# Side-chain changes in a minibinder against an ArsC family transcriptional regulator

The target is an ArsC family transcriptional regulator, represented by this sequence: MNLIVIGTKKCKETQKAERYFKERRIQFHFRDLNEKGLAKGELENITRSLDIDEVFDENGDRFKKLNLQYMVFNKFDKLLEDSLLLKTPVVRNGSKCTVGFDPDTWKKWIEESKK

The starting design is a 90-residue minibinder: GMSPREKARELARIAEGYLANIAAIKDVPLEEADEVLVASFMLIDELEEEDEEARRVRRRFEEIRKKGTLSSEDFIELLRLLLKIFRRHA

This is the structural model for those sequences.
Amino acid sequence: MNLIVIGTKKCKETQKAERYFKERRIQFHFRDLNEKGLAKGELENITRSLDIDEVFDENGDRFKKLNLQYMVFNKFDKLLEDSLLLKTPVVRNGSKCTVGFDPDTWKKWIEESKK
Amino acid sequence: GMSPREKARELARIAEGYLANIAAIKDVPLEEADEVLVASFMLIDELEEEDEEARRVRRRFEEIRKKGTLSSEDFIELLRLLLKIFRRHA
Repeated sequence: MNLIVIGTKKCKETQKAERYFKERRIQFHFRDLNEKGLAKGELENITRSLDIDEVFDENGDRFKKLNLQYMVFNKFDKLLEDSLLLKTPVVRNGSKCTVGFDPDTWKKWIEESKK
Repeated sequence: GMSPREKARELARIAEGYLANIAAIKDVPLEEADEVLVASFMLIDELEEEDEEARRVRRRFEEIRKKGTLSSEDFIELLRLLLKIFRRHA
């Protein structure tokens, strides 16, 4: 099991995900979007598992600051331009992804890995 | 700055200008179209328009946004719908 937690240090939901795995002594890599934005391949892998609409954050302050509610744009391209429009956390387990705090799915992944 | 009525009058003039020469709309840069649409929908939100015409233009805009591209035909259609609203407030 190879877990990557994608988010930002200040995101409360990202902090909750990290705490979930630390408390269960599950190893993970933290991928900080403030250190480096998403690579095209990373976003392609995420969007194979989740629809772009599930991971694009239309409710955040970043979206409002950019006036994106009043613009026409391609969401995939826009996320590559500004990774902070990603809903965080995104948690990857190989080819599988979750968005947000999803302990039920993570519990299943952990149980599967013990076999 | 400009009152909502002054904004509506100015945006009506801008929309009328584009619609007076539809053949030239294909040459409008996306950035210019974006500026017009941002100003237009910000004004509609500022006016708190919830009538049939406002719902129609918002619904159409969301359909275009889901498509992810703005064609010349889309821009013309939006300008016609917006002009009806702005003339009411000008």

All structures and shifts in binding described here come from computation, and none has been measured.

## 1. G68I

What happens when Gly68, in a binder loop, becomes isoleucine? G68I ranks worse than the starting design. The glycine only grazes the target's Val72, Phe73 and Asn74, and with isoleucine the binder cannot be placed reliably on the target. A bulky, wholly nonpolar side chain may be unwelcome at this edge, but there are no dependable new contacts to show why.

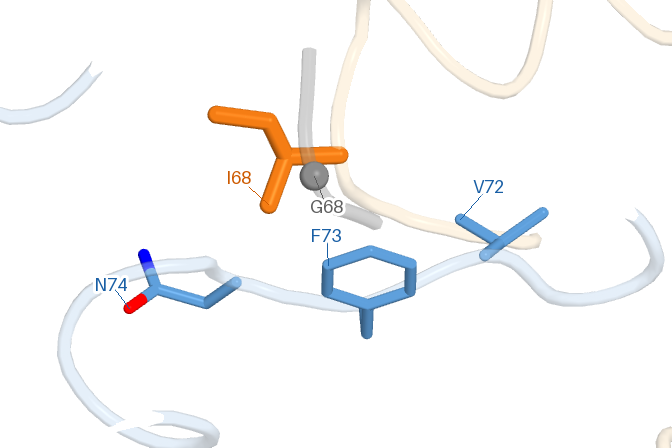
G68I, with the old residue in gray, the new side chain in orange and the target's Val72, Phe73 and Asn74 in blue. Dashes in these pictures mark polar contacts in a single prediction; a bond that most other predictions lack is treated as absent in the text.

## 2. F61W

How does the larger ring of tryptophan fare in place of Phe61, in the binder's fourth helix? F61W ranks far worse than the start. Phenylalanine lies against the target's Tyr70, Met71 and Val72, a largely hydrophobic stretch of loop, whereas the tryptophan variant yields no trustworthy complex. The fused rings are plausibly too big for this space.

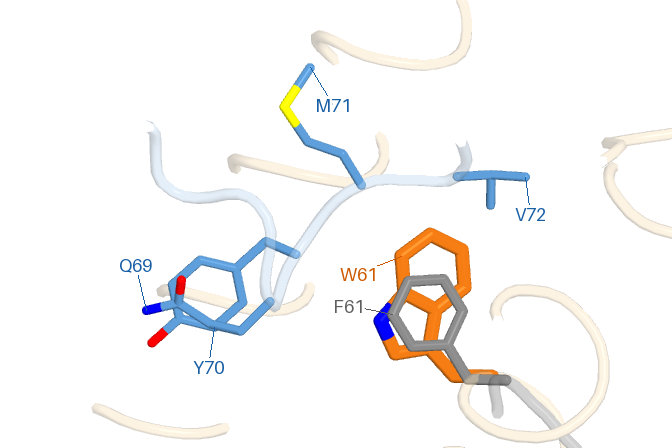
F61W beside the target's Gln69, Tyr70, Met71 and Val72.

## 3. F61M

What if the binder's Phe61 becomes a flexible methionine? F61M ranks worse than the start, though by less than tryptophan does. The ring's contacts with target Tyr70, Met71 and Val72 give way to an uncertain binding arrangement. Methionine is hydrophobic and can bend to fit, but it lacks a broad, flat face, which the starting interface may depend on.

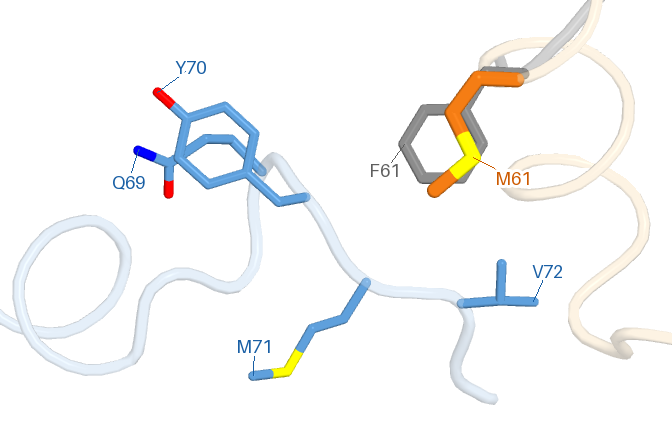
F61M with the target loop from Gln69 to Val72.

## 4. F61Y

Does adding a hydroxyl to the binder's Phe61 matter? F61Y comes out far worse than the start. Tyrosine retains the ring that rests on target Tyr70, Met71 and Val72, yet the modelled complex is no longer reliable. The hydroxyl may lack room, or it may be buried without a hydrogen-bond partner to replace the water it sheds. Phe61 stays.

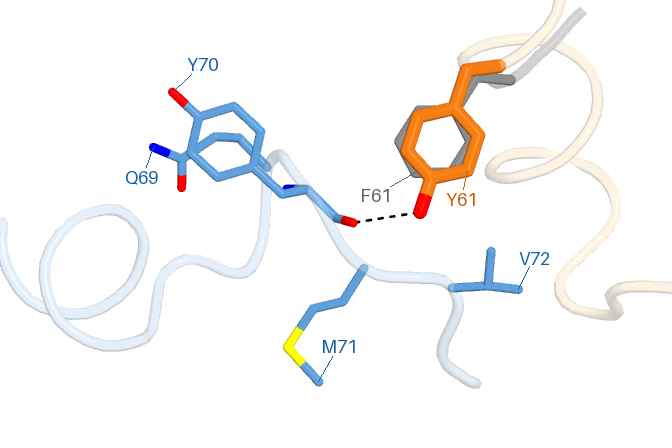
F61Y next to target residues Gln69, Tyr70, Met71 and Val72.

## 5. G68T

What does threonine do in place of the binder's loop residue Gly68? G68T ranks about level with the start and is not kept. Threonine makes a real contact with the target's Asn74, which glycine only brushes, while the binder's Ile64 loses its contact with target Val72. The gain and loss may cancel. Since threonine branches just as isoleucine does, branching alone seems unlikely to explain the G68I result.

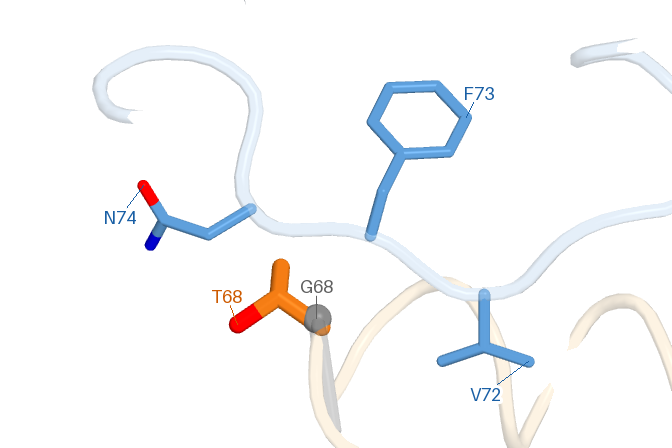
G68T near the target's Val72, Phe73 and Asn74.

## 6. R65M

How does the design respond when Arg65, in its fourth helix, becomes methionine? R65M ranks far worse than the start. Arginine lies along the target's Gln69, Met71 and Val72 and hydrogen-bonds to the backbone of target Leu68 and Met71. With methionine, no convincing bound arrangement emerges. It offers much of arginine's length but no side-chain hydrogen-bond donor, which probably accounts for the drop.

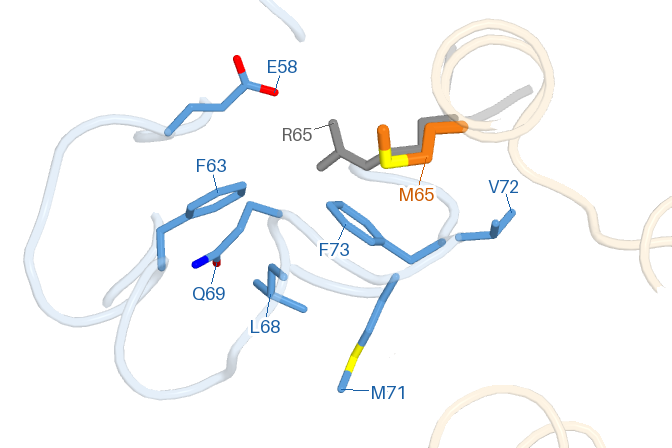
R65M among target residues including Glu58, Leu68, Gln69, Met71 and Val72.

## 7. R65L

And if the binder's Arg65 becomes leucine? R65L also falls far below the start, with the binder's placement again in doubt. Leucine is shorter than arginine and cannot reproduce its hydrogen bonds to the backbone of target Leu68 and Met71. Together, the two replacements suggest that nonpolar bulk is not enough here and that arginine's polar tip helps hold the target loop in position.

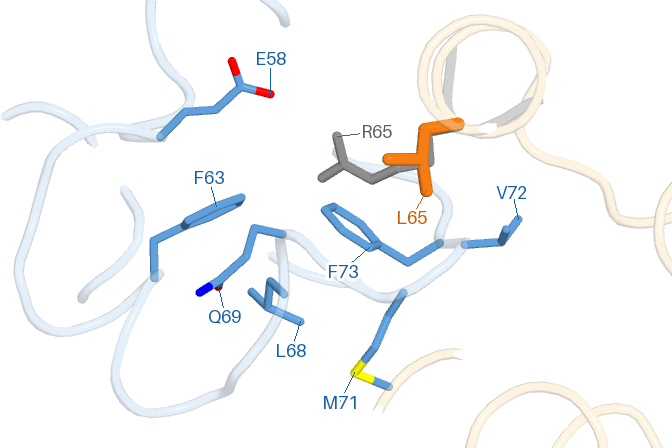
R65L with the surrounding target residues, among them Leu68, Gln69, Met71 and Val72.

## 8. L37F

What comes of exchanging Leu37, in the binder's third helix, for phenylalanine? L37F ranks better than the start and is carried forward as the best design so far. Leucine hardly reaches the target's Tyr70, while phenylalanine settles against target Val72. Elsewhere, the binder's Asp34 gains a hydrogen bond to the backbone of that valine, and the binder's Leu70 loses touch with it. The longer, flatter side chain probably fills space that leucine leaves open beside the target loop.

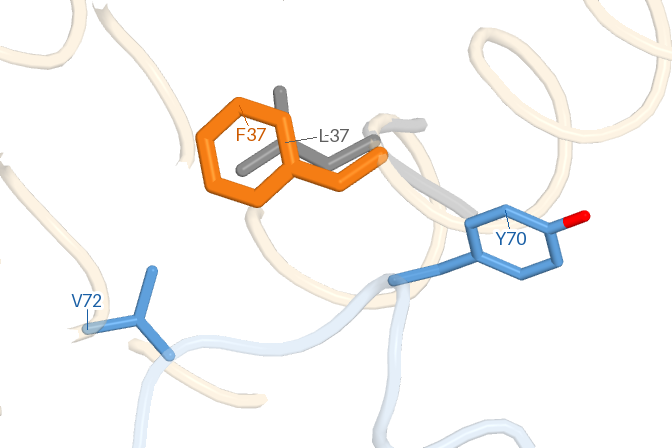
L37F with the target's Tyr70 and Val72.

## 9. I64F

What does phenylalanine do in place of Ile64, in the binder's fourth helix? I64F ranks worse than the best design so far. Isoleucine sits against the target's Val72, but the new ring only skims it. The binder's Phe37 also loses its contact with that valine, although binder Leu70 regains one. A likely reading is that the extra bulk disturbs the packing around Val72 at the expense of Phe37.

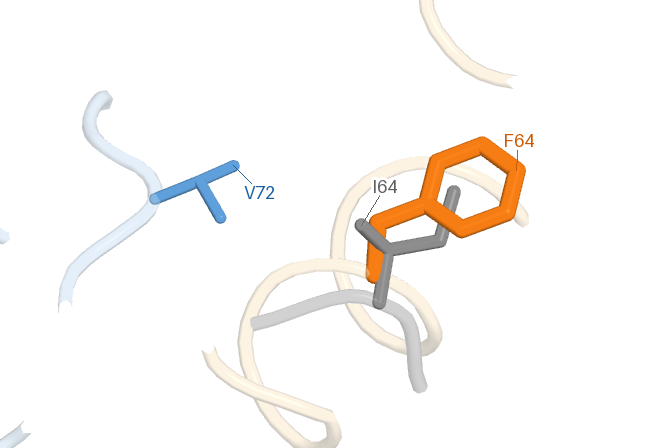
I64F beside the target's Val72.

## 10. D34N

How much does it matter if Asp34, in the binder's third helix, becomes asparagine? D34N ranks far better, and it joins L37F in the best design so far. Both residues touch the target's Met71 and hydrogen-bond to the backbone of target Val72, so the contacts alone do not explain the gain.

Chemistry offers a possible reason. Aspartate's charge is costly to bury beside hydrophobic residues, and its side chain normally only accepts hydrogen bonds. Asparagine is nearly the same shape but neutral, and its amide can both donate and accept, which suits an exposed peptide backbone.

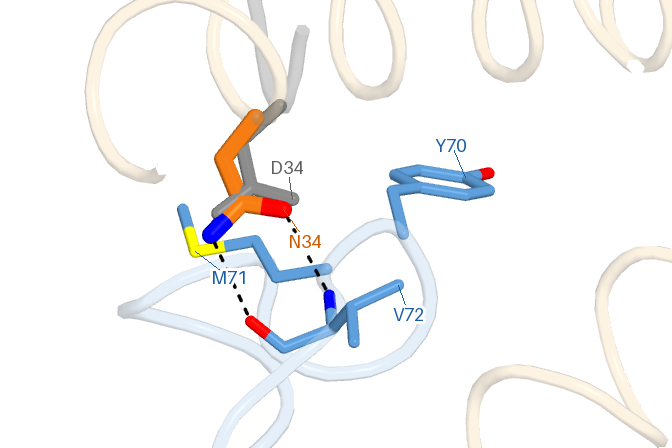
D34N alongside the target's Tyr70, Met71 and Val72.

## 11. K26P

What follows when proline replaces Lys26 in the binder's second helix? K26P leaves the ranking essentially unchanged and is not adopted. Neither residue makes lasting contact with the target. Proline often disrupts helices because it lacks a backbone NH, but it appears to be tolerated at this spot away from the interface.

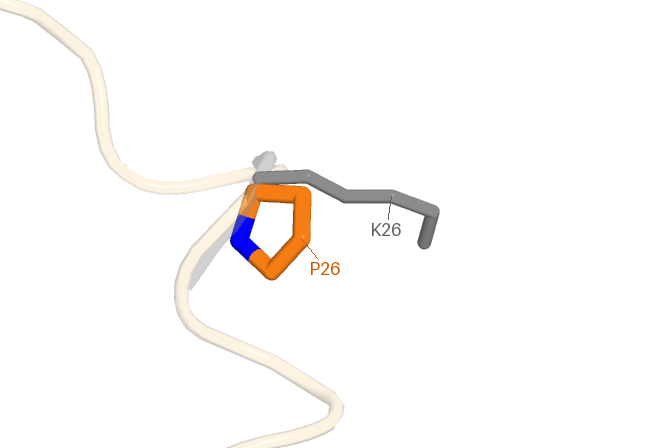
K26P, with no target residue near enough to be drawn.

## 12. F41I

How does isoleucine compare with Phe41 in the binder's third helix? With F41I, the variant ranks worse than the best design so far. Isoleucine still touches the target's Tyr70, but binder Asp45 stops packing against that tyrosine and binder Val38 loses target Asn67. A new salt bridge between binder Arg65 and target Glu58 evidently does not make up the difference. The aromatic ring may seat Tyr70 in a way that also supports neighbouring contacts.

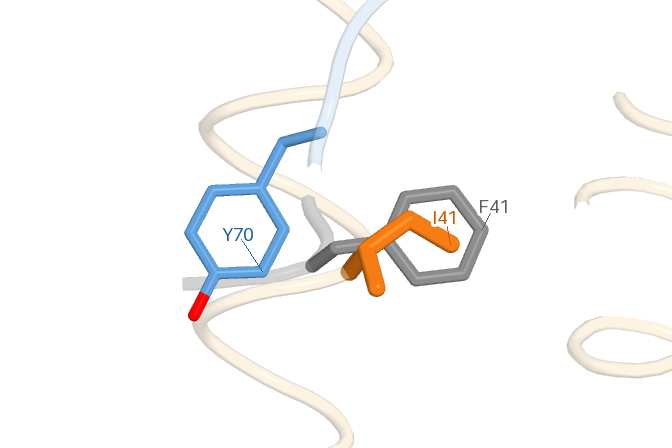
F41I next to the target's Tyr70.

## 13. N34Y

What if the binder's Asn34 becomes tyrosine? N34Y ranks far worse than the best design so far. Asparagine fits against target Met71 while bonding to the backbone of target Val72, and with tyrosine the binder has no dependable position. Tyrosine can form hydrogen bonds too, but its hydroxyl sits beyond a large rigid ring, probably much too far out to do the same job.

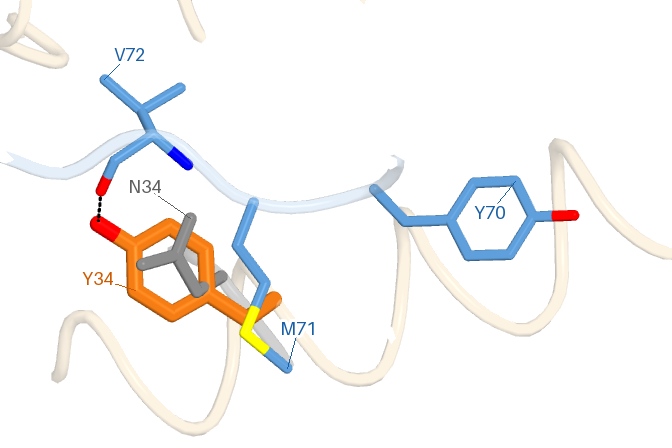
N34Y with target residues Tyr70, Met71 and Val72.

## 14. F37D

What is the effect of aspartate in place of the binder's Phe37? F37D ranks worse, so phenylalanine stays. The ring's contact with target Val72 disappears, leaving only a glancing approach to target Tyr70, and the binder's Leu30 also loses its contact with Val72. A short, charged side chain seems a poor cover for the valine's nonpolar surface.

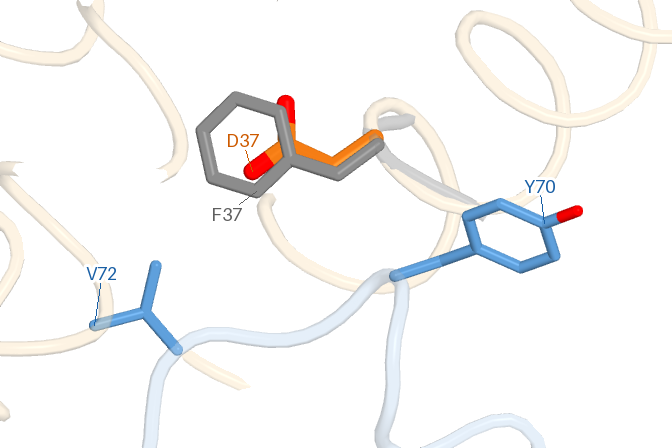
F37D near the target's Tyr70 and Val72.

## 15. F61I

How does a branched isoleucine fare in place of the binder's Phe61? F61I comes out worse than the best design so far. Isoleucine keeps the contact with target Val72 but misses Tyr70 and Met71. Binder Phe37 also comes away from Val72, and binder Arg65 trades its packing against target Met71 and Val72 for Phe73. Isoleucine may be too short to span the loop, letting the neighbouring side chains shift.

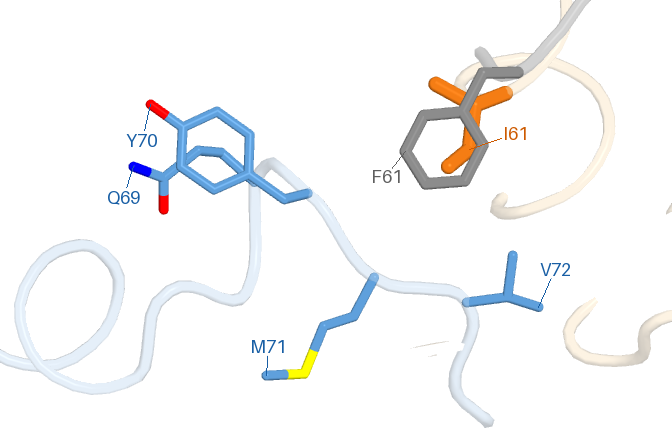
F61I beside the target's Gln69, Tyr70, Met71 and Val72.

## 16. N34M

What happens with methionine in place of the binder's Asn34? N34M ranks far worse than the best design so far. Methionine touches both Met71 and Val72 of the target, but the hydrogen bond to the Val72 backbone is gone, and binder Leu30 and Phe37 both lose contact with that valine. Taken with aspartate and tyrosine, this suggests that the position needs a compact, neutral side chain able to bond to the backbone.

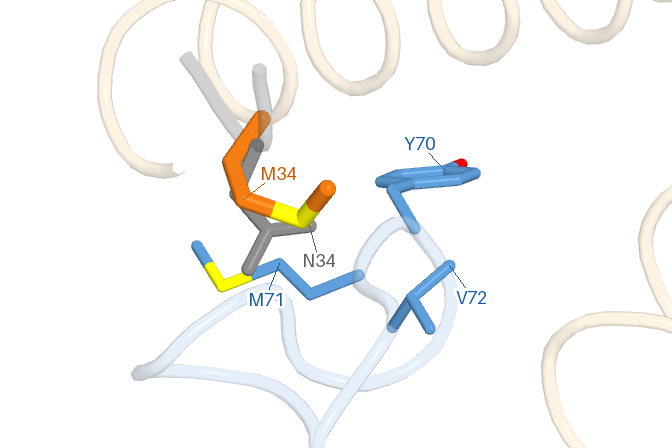
N34M alongside target residues Tyr70, Met71 and Val72.

## 17. F61M

What does methionine at binder position 61 do now that Phe37 and Asn34 are present? This time F61M ranks about the same as the best design so far, and it is not kept. Methionine gives up the ring's contact with target Tyr70 but holds Met71 and Val72, whereas isoleucine holds only Val72.

The same change ranks worse in the starting design. Phe37 and Asn34 may secure the target loop well enough to make the ring less necessary, though this comparison cannot separate their contributions.

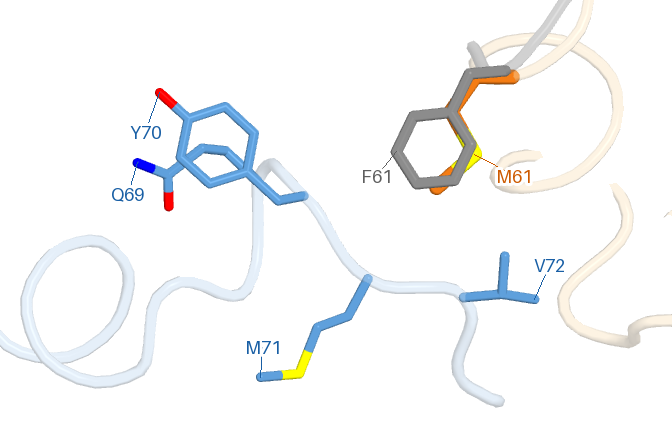
F61M with the target's Gln69, Tyr70, Met71 and Val72.

## 18. S72A

Does it matter if Ser72, in the binder's fifth helix, becomes alanine? S72A makes no appreciable difference to the ranking, and serine is retained. Neither side chain has a persistent contact with the target. Alanine generally favors helices more than serine does, but any such benefit does not show in the predicted binding.

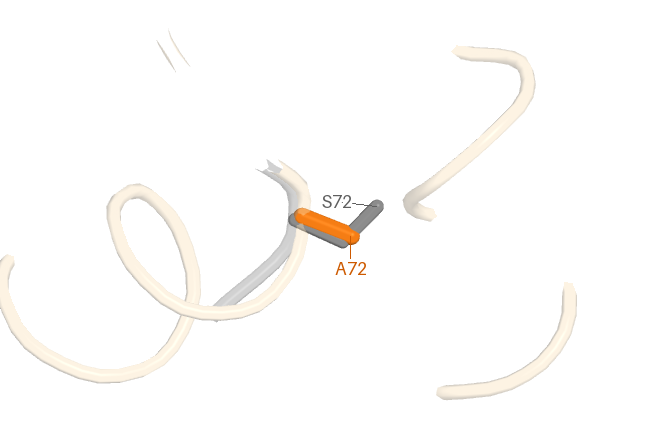
S72A in the binder, with no target residue within drawing range.

## 19. I64M

What results when the binder's Ile64 becomes methionine? I64M ranks on a par with the best design so far and is not carried forward. Like phenylalanine at this position, methionine only brushes the target's Val72, but here the binder's Phe37 keeps its contact. This suggests that close packing by residue 64 is dispensable, and that the cost of I64F lies in disturbing its neighbours.

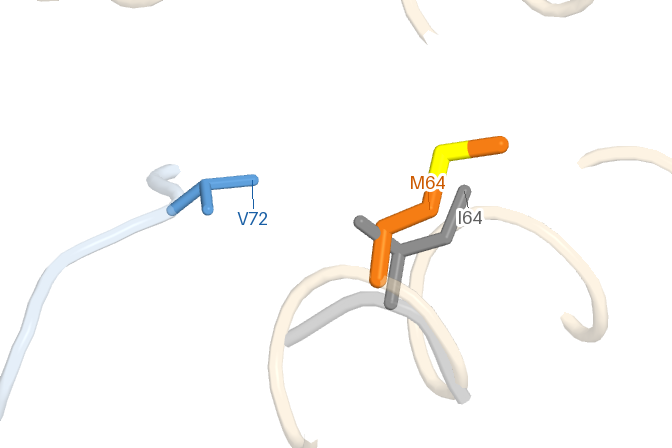
I64M next to the target's Val72.

## The final design

The best design overall carries L37F and D34N. It ranks far better than the start, and its interface is predicted with confidence.

Its sequence is: GMSPREKARELARIAEGYLANIAAIKDVPLEEANEVFVASFMLIDELEEEDEEARRVRRRFEEIRKKGTLSSEDFIELLRLLLKIFRRHA

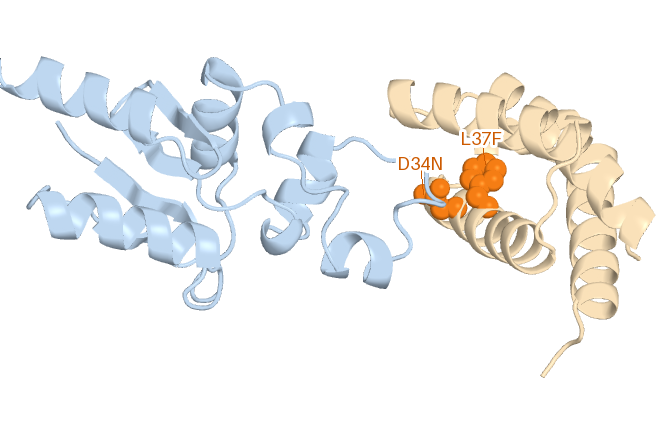
The whole final complex, with the target in pale blue, the binder in pale orange and the side chains changed by L37F and D34N as orange spheres.

## What this target wants from a binder

The predictions favor a binder whose third and fourth helices grip the target loop from Asn67 to Val72, covering its hydrophobic side chains and hydrogen-bonding to its backbone. Binder Asn34 bonds to the backbone of target Val72, and binder Arg65 to that of target Leu68 and Met71. Position 34 does best with a small neutral amide, far ahead of an acid, a large ring or a long nonpolar chain. Position 65 strongly favors arginine over methionine or leucine.

Around those bonds, the predictions favor phenylalanine at binder position 37 against target Val72, at 41 against Tyr70, and at 61 across Tyr70, Met71 and Val72. Methionine is an adequate substitute at 61 in the design carrying Phe37 and Asn34. The binder's Val38, Met42 and hydrogen-bonding Asp45 complete the setting for target Tyr70, while its Leu30 and Ile64 flank target Val72, with methionine also tolerated at 64.

On this computed evidence, the other binder choices to avoid are tryptophan or tyrosine at 61, isoleucine at 41, 61 or 68, aspartate at 37 and phenylalanine at 64. Added hydrophobic bulk is expected to help only where it fits against the target loop and leaves the backbone hydrogen bonds and neighbouring rings in place.